The binder covers a broad face of a SnoaL-like domain-containing protein from Nocardioides. This surface consists mostly of strands and the loops between them, with hydrophobic patches interspersed among charged side chains. The 73-residue minibinder meets it with three helices and a long loop.

Target sequence: MAETVQLLTTYAESIATRDWTRLRAVLADTTVVTLLHTGEQYDADGFVAFNRDYDGGWVFTADEVVDGGERGVLRAHVELEGETFHVATFASLDATSDRLTDLVEVWTEAVSPHPARG

Starting binder: MSEREARRSVKEFLRALLELVRRDPEEFLARSRPPFPPDSGVRPKRSPEEFKRALTELVEELLAAIDRRERER

Co-folded model of the target and the binder:
């Protein structure tokens, strides 16, 4: 599973640097990306296009990539216009192509504890 | 960060997701929005109960798989 961790690392670096050719290269042709909260699904080209076409000064930062056995797990966050959004991205390895497939994303604003107590 | 520390951090994050969805799935779902552009006029939306089930199943499976992976080392 070190291969899935390497692919997710490249995936995250590609998004962070807006390298869409590199992002597409790590996704299997049969990839489905699911947003868990809506159940909406995108194929590989569609998911790359949606990231590429999003305007603004968003900054994507990978926090951790972990080997979860059958799936790798990427934890990351995005800063946009003073707001922070957290994501967990789960991906499997497509053994035929040695690329990522079956991606699921969970997004939330609510996970980071705020340090303010008073 | 070591691989062990990264696994611990991810497991803590996954457990926090379970706690949030168990406590208040409606609020969690309302705050589940990416800044990235998939279609902002999102349809269909899952019910809070459907979202809670899907997230719980995914996270519990992943936590068990991470624990199994640790034992195989």
């Amino acid at each position: 599973m070190a291969e899935t961790v390497q692919l997710l690392t490249t995936y995250a670096e590609s998004i962070a640097t807006r390298d869409w050719t590199r992002l597409r290269a790590v996704l299997a042709d049969t990839t489905v990306v699911t947003l868990l909260h809506t159940g909406e699904q995108y194929d590989a080209d569609g998911f790359v296009a949606f990231n590429r076409d999003y305007d603004g000064g968003w900054v994507f930062t990978a926090d951790e990539v972990v080997d979860g056995g059958e799936r790798g797990v990427l934890r990351a966050h995005v800063e946009l216009e003073g707001e922070t959004f957290h994501v967990a991205t789960f991906a499997s390895l497509d053994a035929t192509s040695d690329r990522l497939t079956d991606l699921v994303e969970v997004w939330t604003e609510a996970v980071s504890p705020h340090p303010a107590r008073g | 960060m070591s691989e062990r520390e990264a696994r611990r951090s991810v497991k803590e994050f996954l457990r926090a997701l379970l706690e949030l969805v168990r406590r208040d799935p409606e609020e969690f779902l309302a705050r589940s929005r990416p800044p990235f552009p998939p279609d902002s006029g999102v349809r269909p939306k899952r019910s809070p109960e459907e979202f809670k089930r899907a997230l719980t199943e995914l996270v519990e499976e992943l936590l068990a798989a991470i624990d199994r992976r640790e034992r195989e080392r």

All structures and binding changes here are computed predictions, not measurements. Each variant is built on and compared with the baseline, the best design so far.

## Variant 1: S9R

Does S9R strengthen the binder's predicted hold on the target?

Result: Yes, it strengthens predicted binding. In the binder's first helix, Ser9 hydrogen-bonds to target Glu64. Arg9 instead lies against Glu64 and forms a salt bridge with it, and binder Val10 now reaches that glutamate too. The longer side chain may be what helps, though this comparison cannot separate reach from charge. S9R enters the baseline.

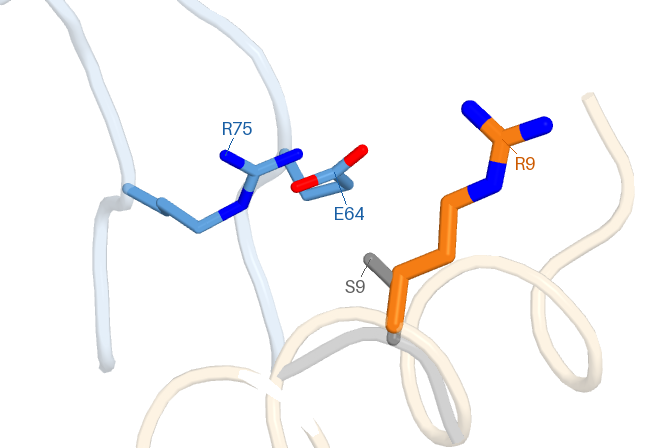
S9R beside target Glu64 and Arg75, with the old side chain gray, the new one orange and the target's residues blue. Here and below, any dashes link polar atoms that lie close in one sampled model; the discussion ignores those that don't recur across predictions.

## Variant 2: V10M/P34L

Does V10M/P34L improve complementarity at the modelled interface?

Result: Yes, predicted binding improves. In the first helix, Met10 keeps valine's contacts with target Glu64, Val66 and Val73 and extends to Leu74 and Arg75. In the binder's loop, Leu34 keeps proline's contact with target Trp107 and adds Leu35 and His37. Both larger hydrophobic side chains cover more surface, so either could account for the gain. Both are carried forward.

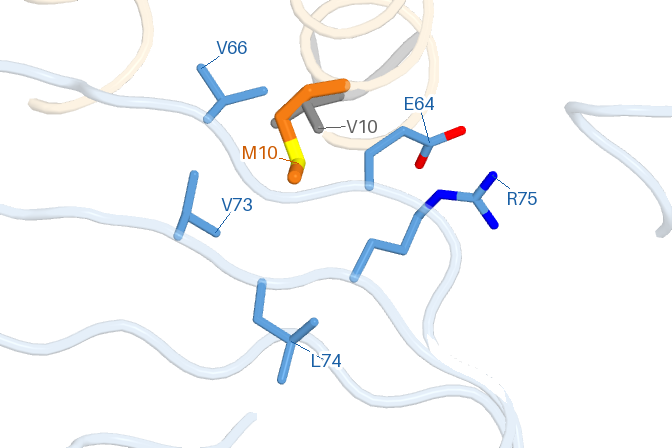
V10M with target Glu64, Val66, Val73, Leu74 and Arg75.

## Variant 3: F51M

Is predicted binding gained or reduced with F51M?

Result: Reduced, in the model. Phe51, in the binder's third helix, rests against target Leu36 and His37, whereas methionine retains only His37. Binder Pro35 also loses target Val78 and Phe85, although new contacts appear elsewhere. A broad, rigid ring probably fits this target loop better than a flexible chain. Phe51 stays.

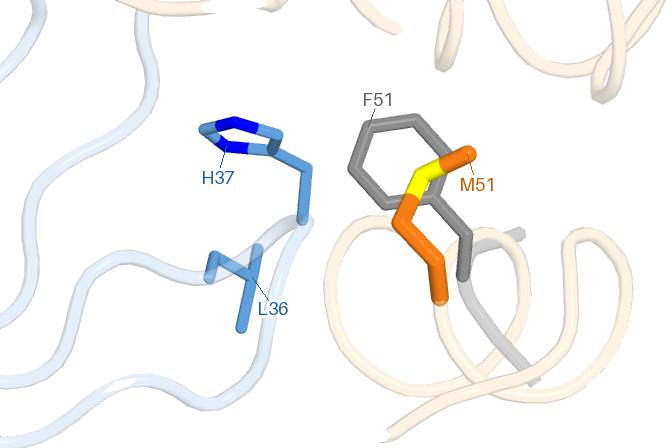
F51M next to target Leu36 and His37.

## Variant 4: M10P

What does M10P do to the computed strength of the complex?

Result: Nothing notable is predicted. Binder Pro10 keeps target Val66 but gives up methionine's other contacts, while binder Arg33 gains a salt bridge to target Glu83. Proline usually strains a helix, so the tolerance is unexpected. Either Met10's wider coverage matters little or gains elsewhere offset its loss. The baseline keeps Met10.

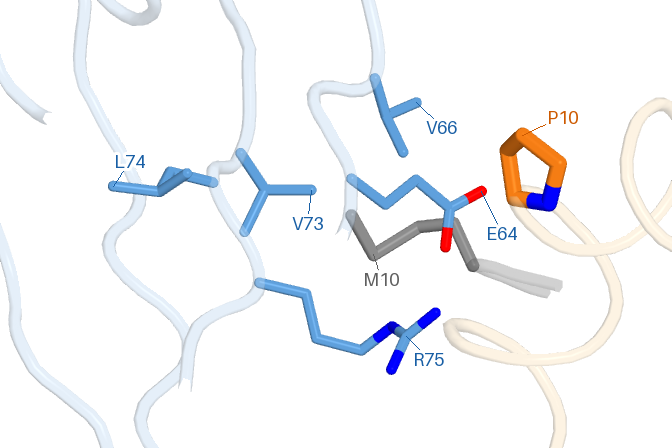
M10P among target Glu64, Val66, Val73, Leu74 and Arg75.

## Variant 5: F13M/L17F

Is the target expected to be bound less tightly after F13M/L17F?

Result: Yes, looser binding is predicted. In the first helix, Phe13 contacts target Arg75, His86 and Val111; Met13 keeps Arg75 but otherwise shifts to Ala88 and Pro113. One turn along, binder residue 17 trades target Val111 for Ala88 and Val106. Moving the aromatic ring along the helix may spoil the fit, but neither replacement is tested alone. Both are dropped.

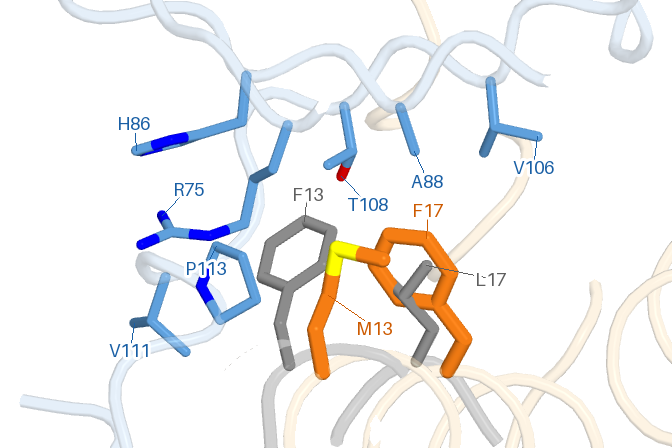
F13M/L17F with target Arg75, His86, Ala88, Val106, Val111 and Pro113.

## Variant 6: M10L/F13L

Which better describes M10L/F13L: a stronger predicted binder than the baseline, or a weaker one?

Result: A weaker one, as modelled. In the first helix, Leu10 reaches only target Val66 and Val73, and Leu13 keeps target Val111 while losing Arg75 and His86. Since position 10 tolerates proline, the missing Phe13 ring is the likelier cause: leucine has no flat face to lay against an arginine. The baseline stands.

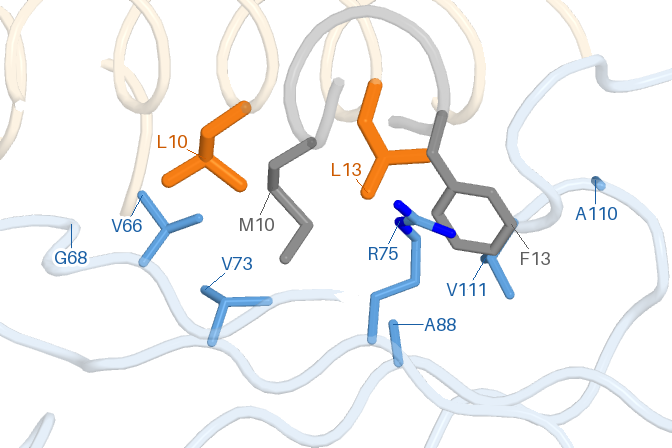
M10L/F13L near target Val66, Val73, Arg75 and Val111.

## Variant 7: R69Y

Does R69Y strengthen the binder's modelled grip on the target?

Result: No, predicted binding gets weaker. Arg69, in the third helix, lies along target Asp67, Gly68 and Gly69 and forms a salt bridge with the aspartate. Tyrosine still touches Asp67 but loses the bridge and the glycines. This acidic spot appears to prefer a long, positive side chain, and Arg69 is retained.

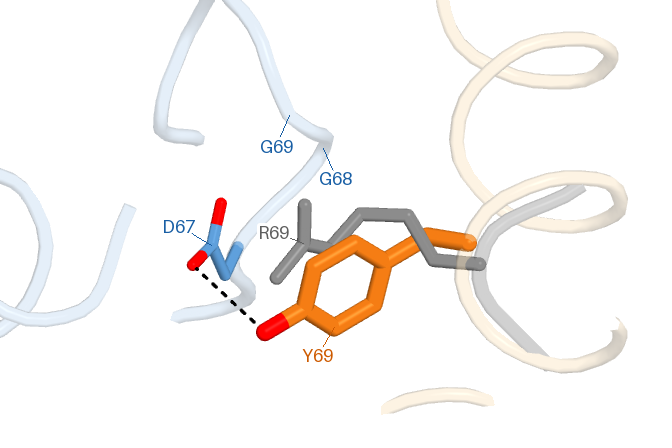
R69Y beside target Asp67, Gly68 and Gly69.

## Variant 8: R9M/R43F

Does R9M/R43F improve the predicted fit to the target?

Result: No, computed binding is unchanged. Met9 in the first helix only grazes target Glu64 and Arg75, losing the salt bridge to the former but also removing a positive charge near the latter. In the binder's loop, Phe43 exchanges a salt bridge with target Glu40 for packing against Thr38 and Glu40. These trades may balance out, and neither bridge looks indispensable. Both arginines stay in the baseline.

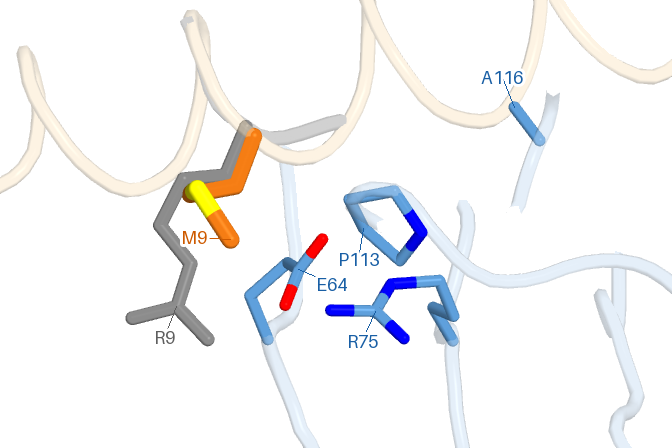
R9M with target Glu64, Arg75, Pro113 and Ala116.

## Variant 9: F13K/P35Y

Is modelled binding gained or reduced with F13K/P35Y?

Result: Greatly reduced, by prediction. In the baseline, Phe13 covers target Arg75, His86 and Val111, while the binder's loop residue Pro35 nestles against target Val78, Phe85 and Trp107. The variant cannot be placed reliably on the target, so its contacts are unknown. Lysine might repel Arg75, and tyrosine might overfill the proline's site. Neither is kept.

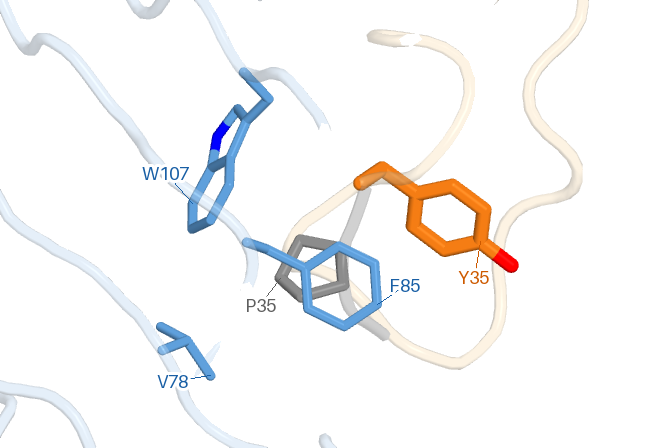
P35Y with target Val78, Phe85 and Trp107.

## Variant 10: F36G/L62M

What does F36G/L62M do to the predicted strength of the complex?

Result: It strengthens the modelled complex. In the third helix, Met62 keeps leucine's contacts with target Val73 and Phe90 and adds Arg71 and Gly72. In the binder's loop, Gly36 gives up phenylalanine's packing against target Phe50, Tyr54 and Trp107, while binder Arg33 gains a salt bridge to target Glu83 and contact with Glu109. Methionine's reach, a more flexible loop, or both could be responsible. Both replacements join the baseline.

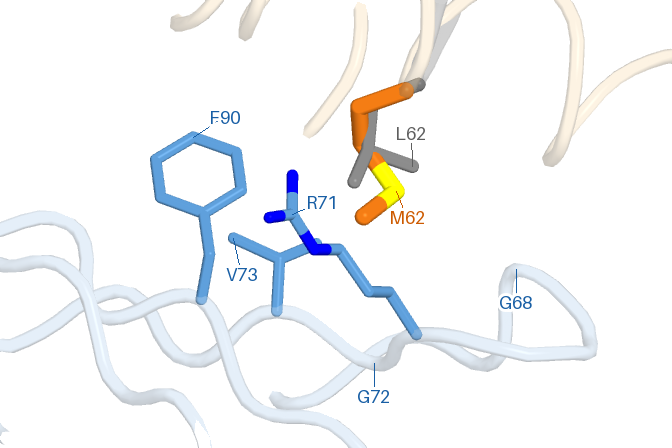
L62M among target Gly68, Arg71, Gly72, Val73 and Phe90.

## Variant 11: E12R/E60G

Will the target be bound less tightly in the model after E12R/E60G?

Result: No, equally tight binding is predicted. Binder positions 12 and 60, in the first and third helices, make no lasting contact with the target before or after. That probably explains why removing their negative charges has so little effect. Neither replacement is adopted.

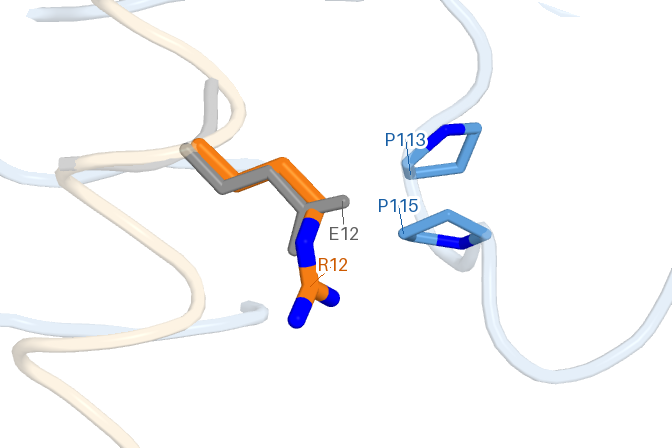
E12R with target Pro113 and Pro115.

## Variant 12: E61D

Is E61D predicted to be a stronger binder than the baseline, or a weaker one?

Result: Neither; it is expected to bind equivalently. Glu61 in the third helix only brushes target Arg71, and the shorter aspartate has no consistent partner. So marginal a contact seems to contribute little. Glu61 remains.

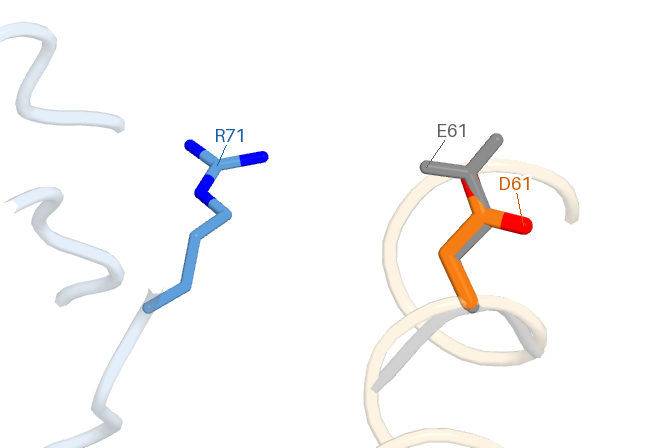
E61D with target Arg71.

## Variant 13: F13I/V59K

Does F13I/V59K strengthen the binder's computed hold on the target?

Result: No, predicted binding gets much weaker. In the first helix, Ile13 keeps target Arg75 but loses Val111, and nearby binder Met10 loses target Glu64, Leu74 and Arg75. In the third helix, Val59 lightly touches target Phe90, whereas Lys59 finds no stable contact. Losing the Phe13 ring is again a plausible cause, although a new charge near a hydrophobic patch may contribute. Both are discarded.

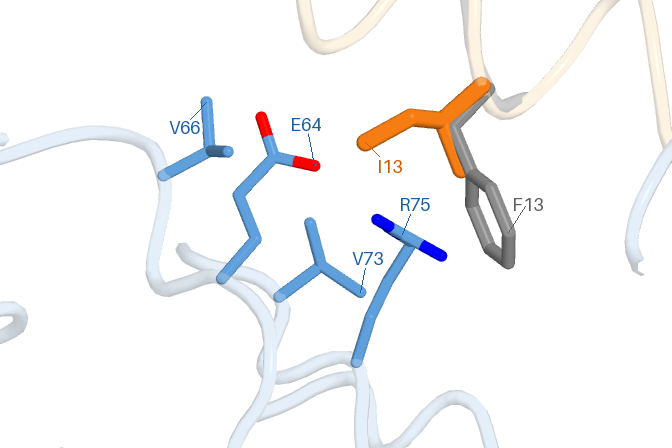
F13I, with the old binder laid onto the new pose, near target Glu64, Val66, Val73 and Arg75.

## Variant 14: L14D/R46F

Does L14D/R46F improve complementarity at the predicted interface?

Result: No, computed binding worsens sharply. In the baseline, Leu14 of the first helix sits against target Phe90, and the binder's loop residue Arg46 shares a backbone hydrogen bond with target His37. No trustworthy arrangement emerges for the variant, so its contacts cannot explain the loss. Burying aspartate against an aromatic ring is likely to be costly, but R46F may also matter. The baseline is kept.

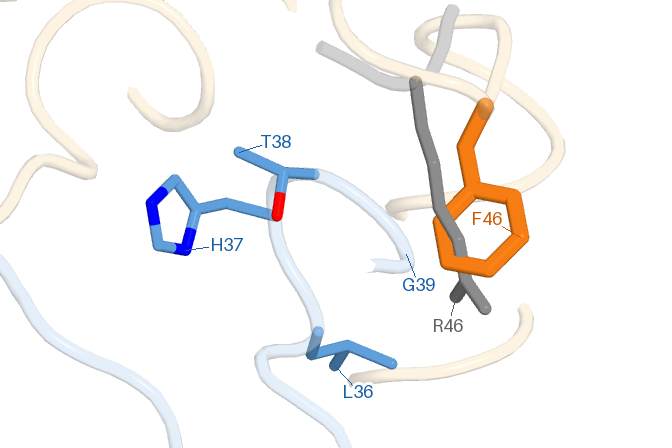
R46F with target Leu36, His37, Thr38 and Gly39.

## Variant 15: F51Y/L55A

Is computed binding gained or reduced with F51Y/L55A?

Result: A reduction is predicted. In the third helix, Tyr51 preserves the ring's contacts with target Leu36 and His37. Leu55 packs against target Leu36 and Val106, but Ala55 scarcely reaches Leu36. The lost hydrophobic bulk is the simplest explanation, though tyrosine's hydroxyl could carry its own cost. Neither is carried forward.

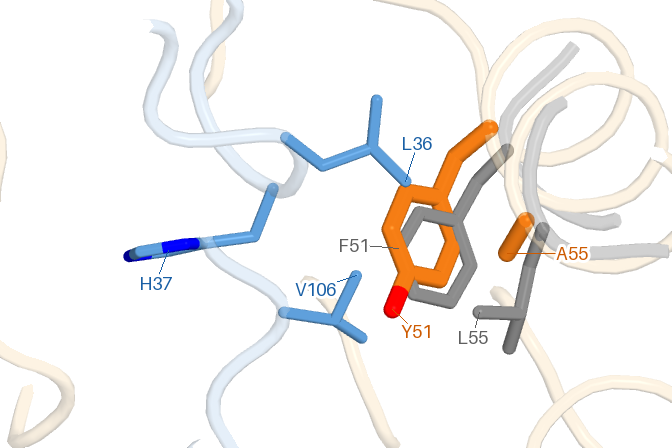
F51Y/L55A beside target Leu36, His37 and Val106.

## Variant 16: A6F/F51M

What does A6F/F51M do to the modelled strength of the complex?

Result: It is predicted to weaken it greatly. In the first helix, Phe6 only skims target Glu64 and Val66, much as alanine does. Met51 in the third helix keeps both target Leu36 and His37 this time, but binder Arg33 loses its salt bridge to target Glu83 and its packing with Phe85 and Glu109. Contacts at the replaced positions do not explain so large a drop, although F51M is also unfavorable alone on an earlier baseline. Both are dropped.

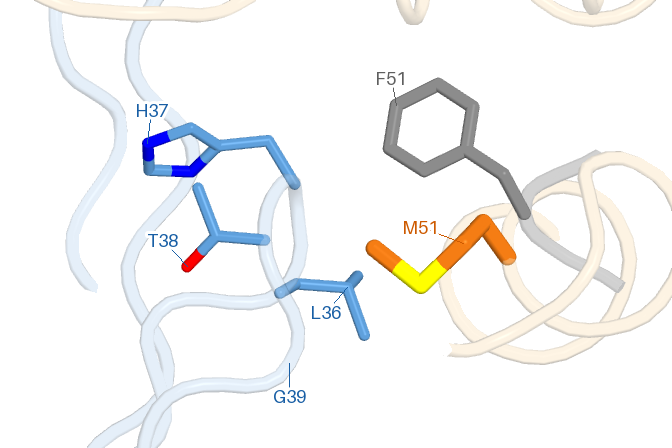
F51M near target Leu36, His37, Thr38 and Gly39.

## Variant 17: F28H/E61S

Which better describes F28H/E61S: a stronger predicted binder than the baseline, or a weaker one?

Result: Neither; modelled binding is equivalent. In the second helix, His28 makes the same glancing contact with target Thr108 as phenylalanine. In the third, Ser61 loses glutamate's faint touch on target Arg71. Both positions appear peripheral, and the baseline is unchanged.

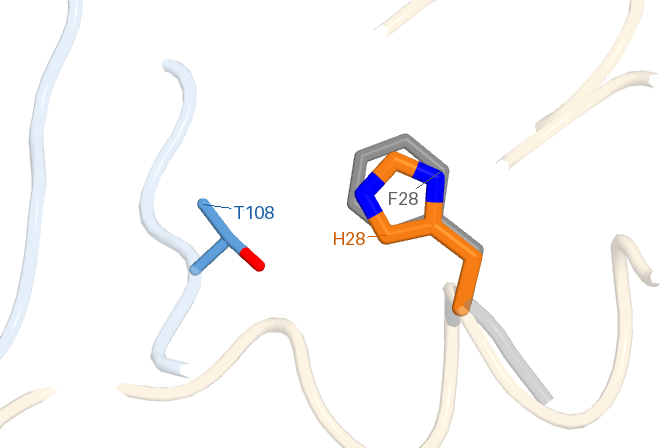
F28H beside target Thr108.

## What this target wants from a binder

The best design overall is variant 10, which carries S9R/V10M/P34L/F36G/L62M. It is predicted to bind far better than the starting design, with a confidently modelled interface.

Final binder: MSEREARRRMKEFLRALLELVRRDPEEFLARSRLPGPPDSGVRPKRSPEEFKRALTELVEEMLAAIDRRERER

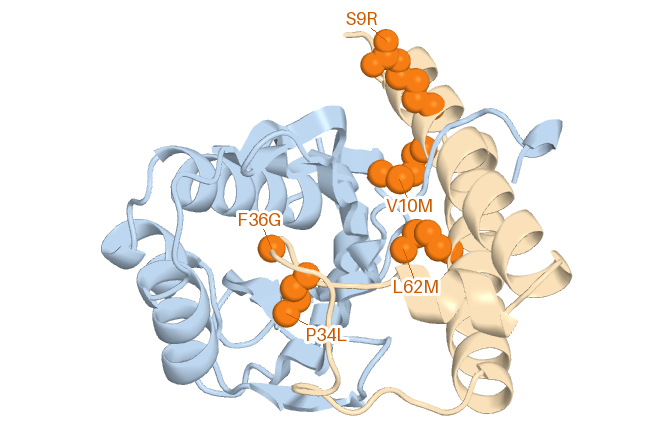
The final complex, with the target pale blue, the binder pale orange and the side chains that differ from the start as orange spheres.

In the binder's first helix, the predictions favor an aromatic Phe13 against target Arg75 and Val111, and a hydrophobic Leu14 against target Phe90. Every variant that replaces either fares worse, though each also carries a second replacement. Arginine is preferred to serine at binder position 9, but its salt bridge does not seem essential, nor does the wide reach of Met10.

In the third helix, they favor the Phe51 ring against target Leu36 and His37, and a positive Arg69 beside target Asp67; single replacements support both. Paired replacements suggest bulky or long hydrophobic side chains at binder position 55, against target Leu36 and Val106, and at position 62, against target Val73 and Phe90.

In the binder's loop, the favored design sets a hydrophobic Leu34 and a compact Pro35 against the aromatic patch around target Trp107. A small Gly36 follows, and binder Arg33 pairs with target Glu83 and Glu109, although none of these loop positions is tested alone.

Binder positions 12, 28, 60 and 61 tolerate the replacements tried but yield no predicted gain. The predictions argue against putting charges into the hydrophobic contacts, trimming the side chains that fill them, or giving up the rings at binder positions 13 and 51 or the arginine at 69.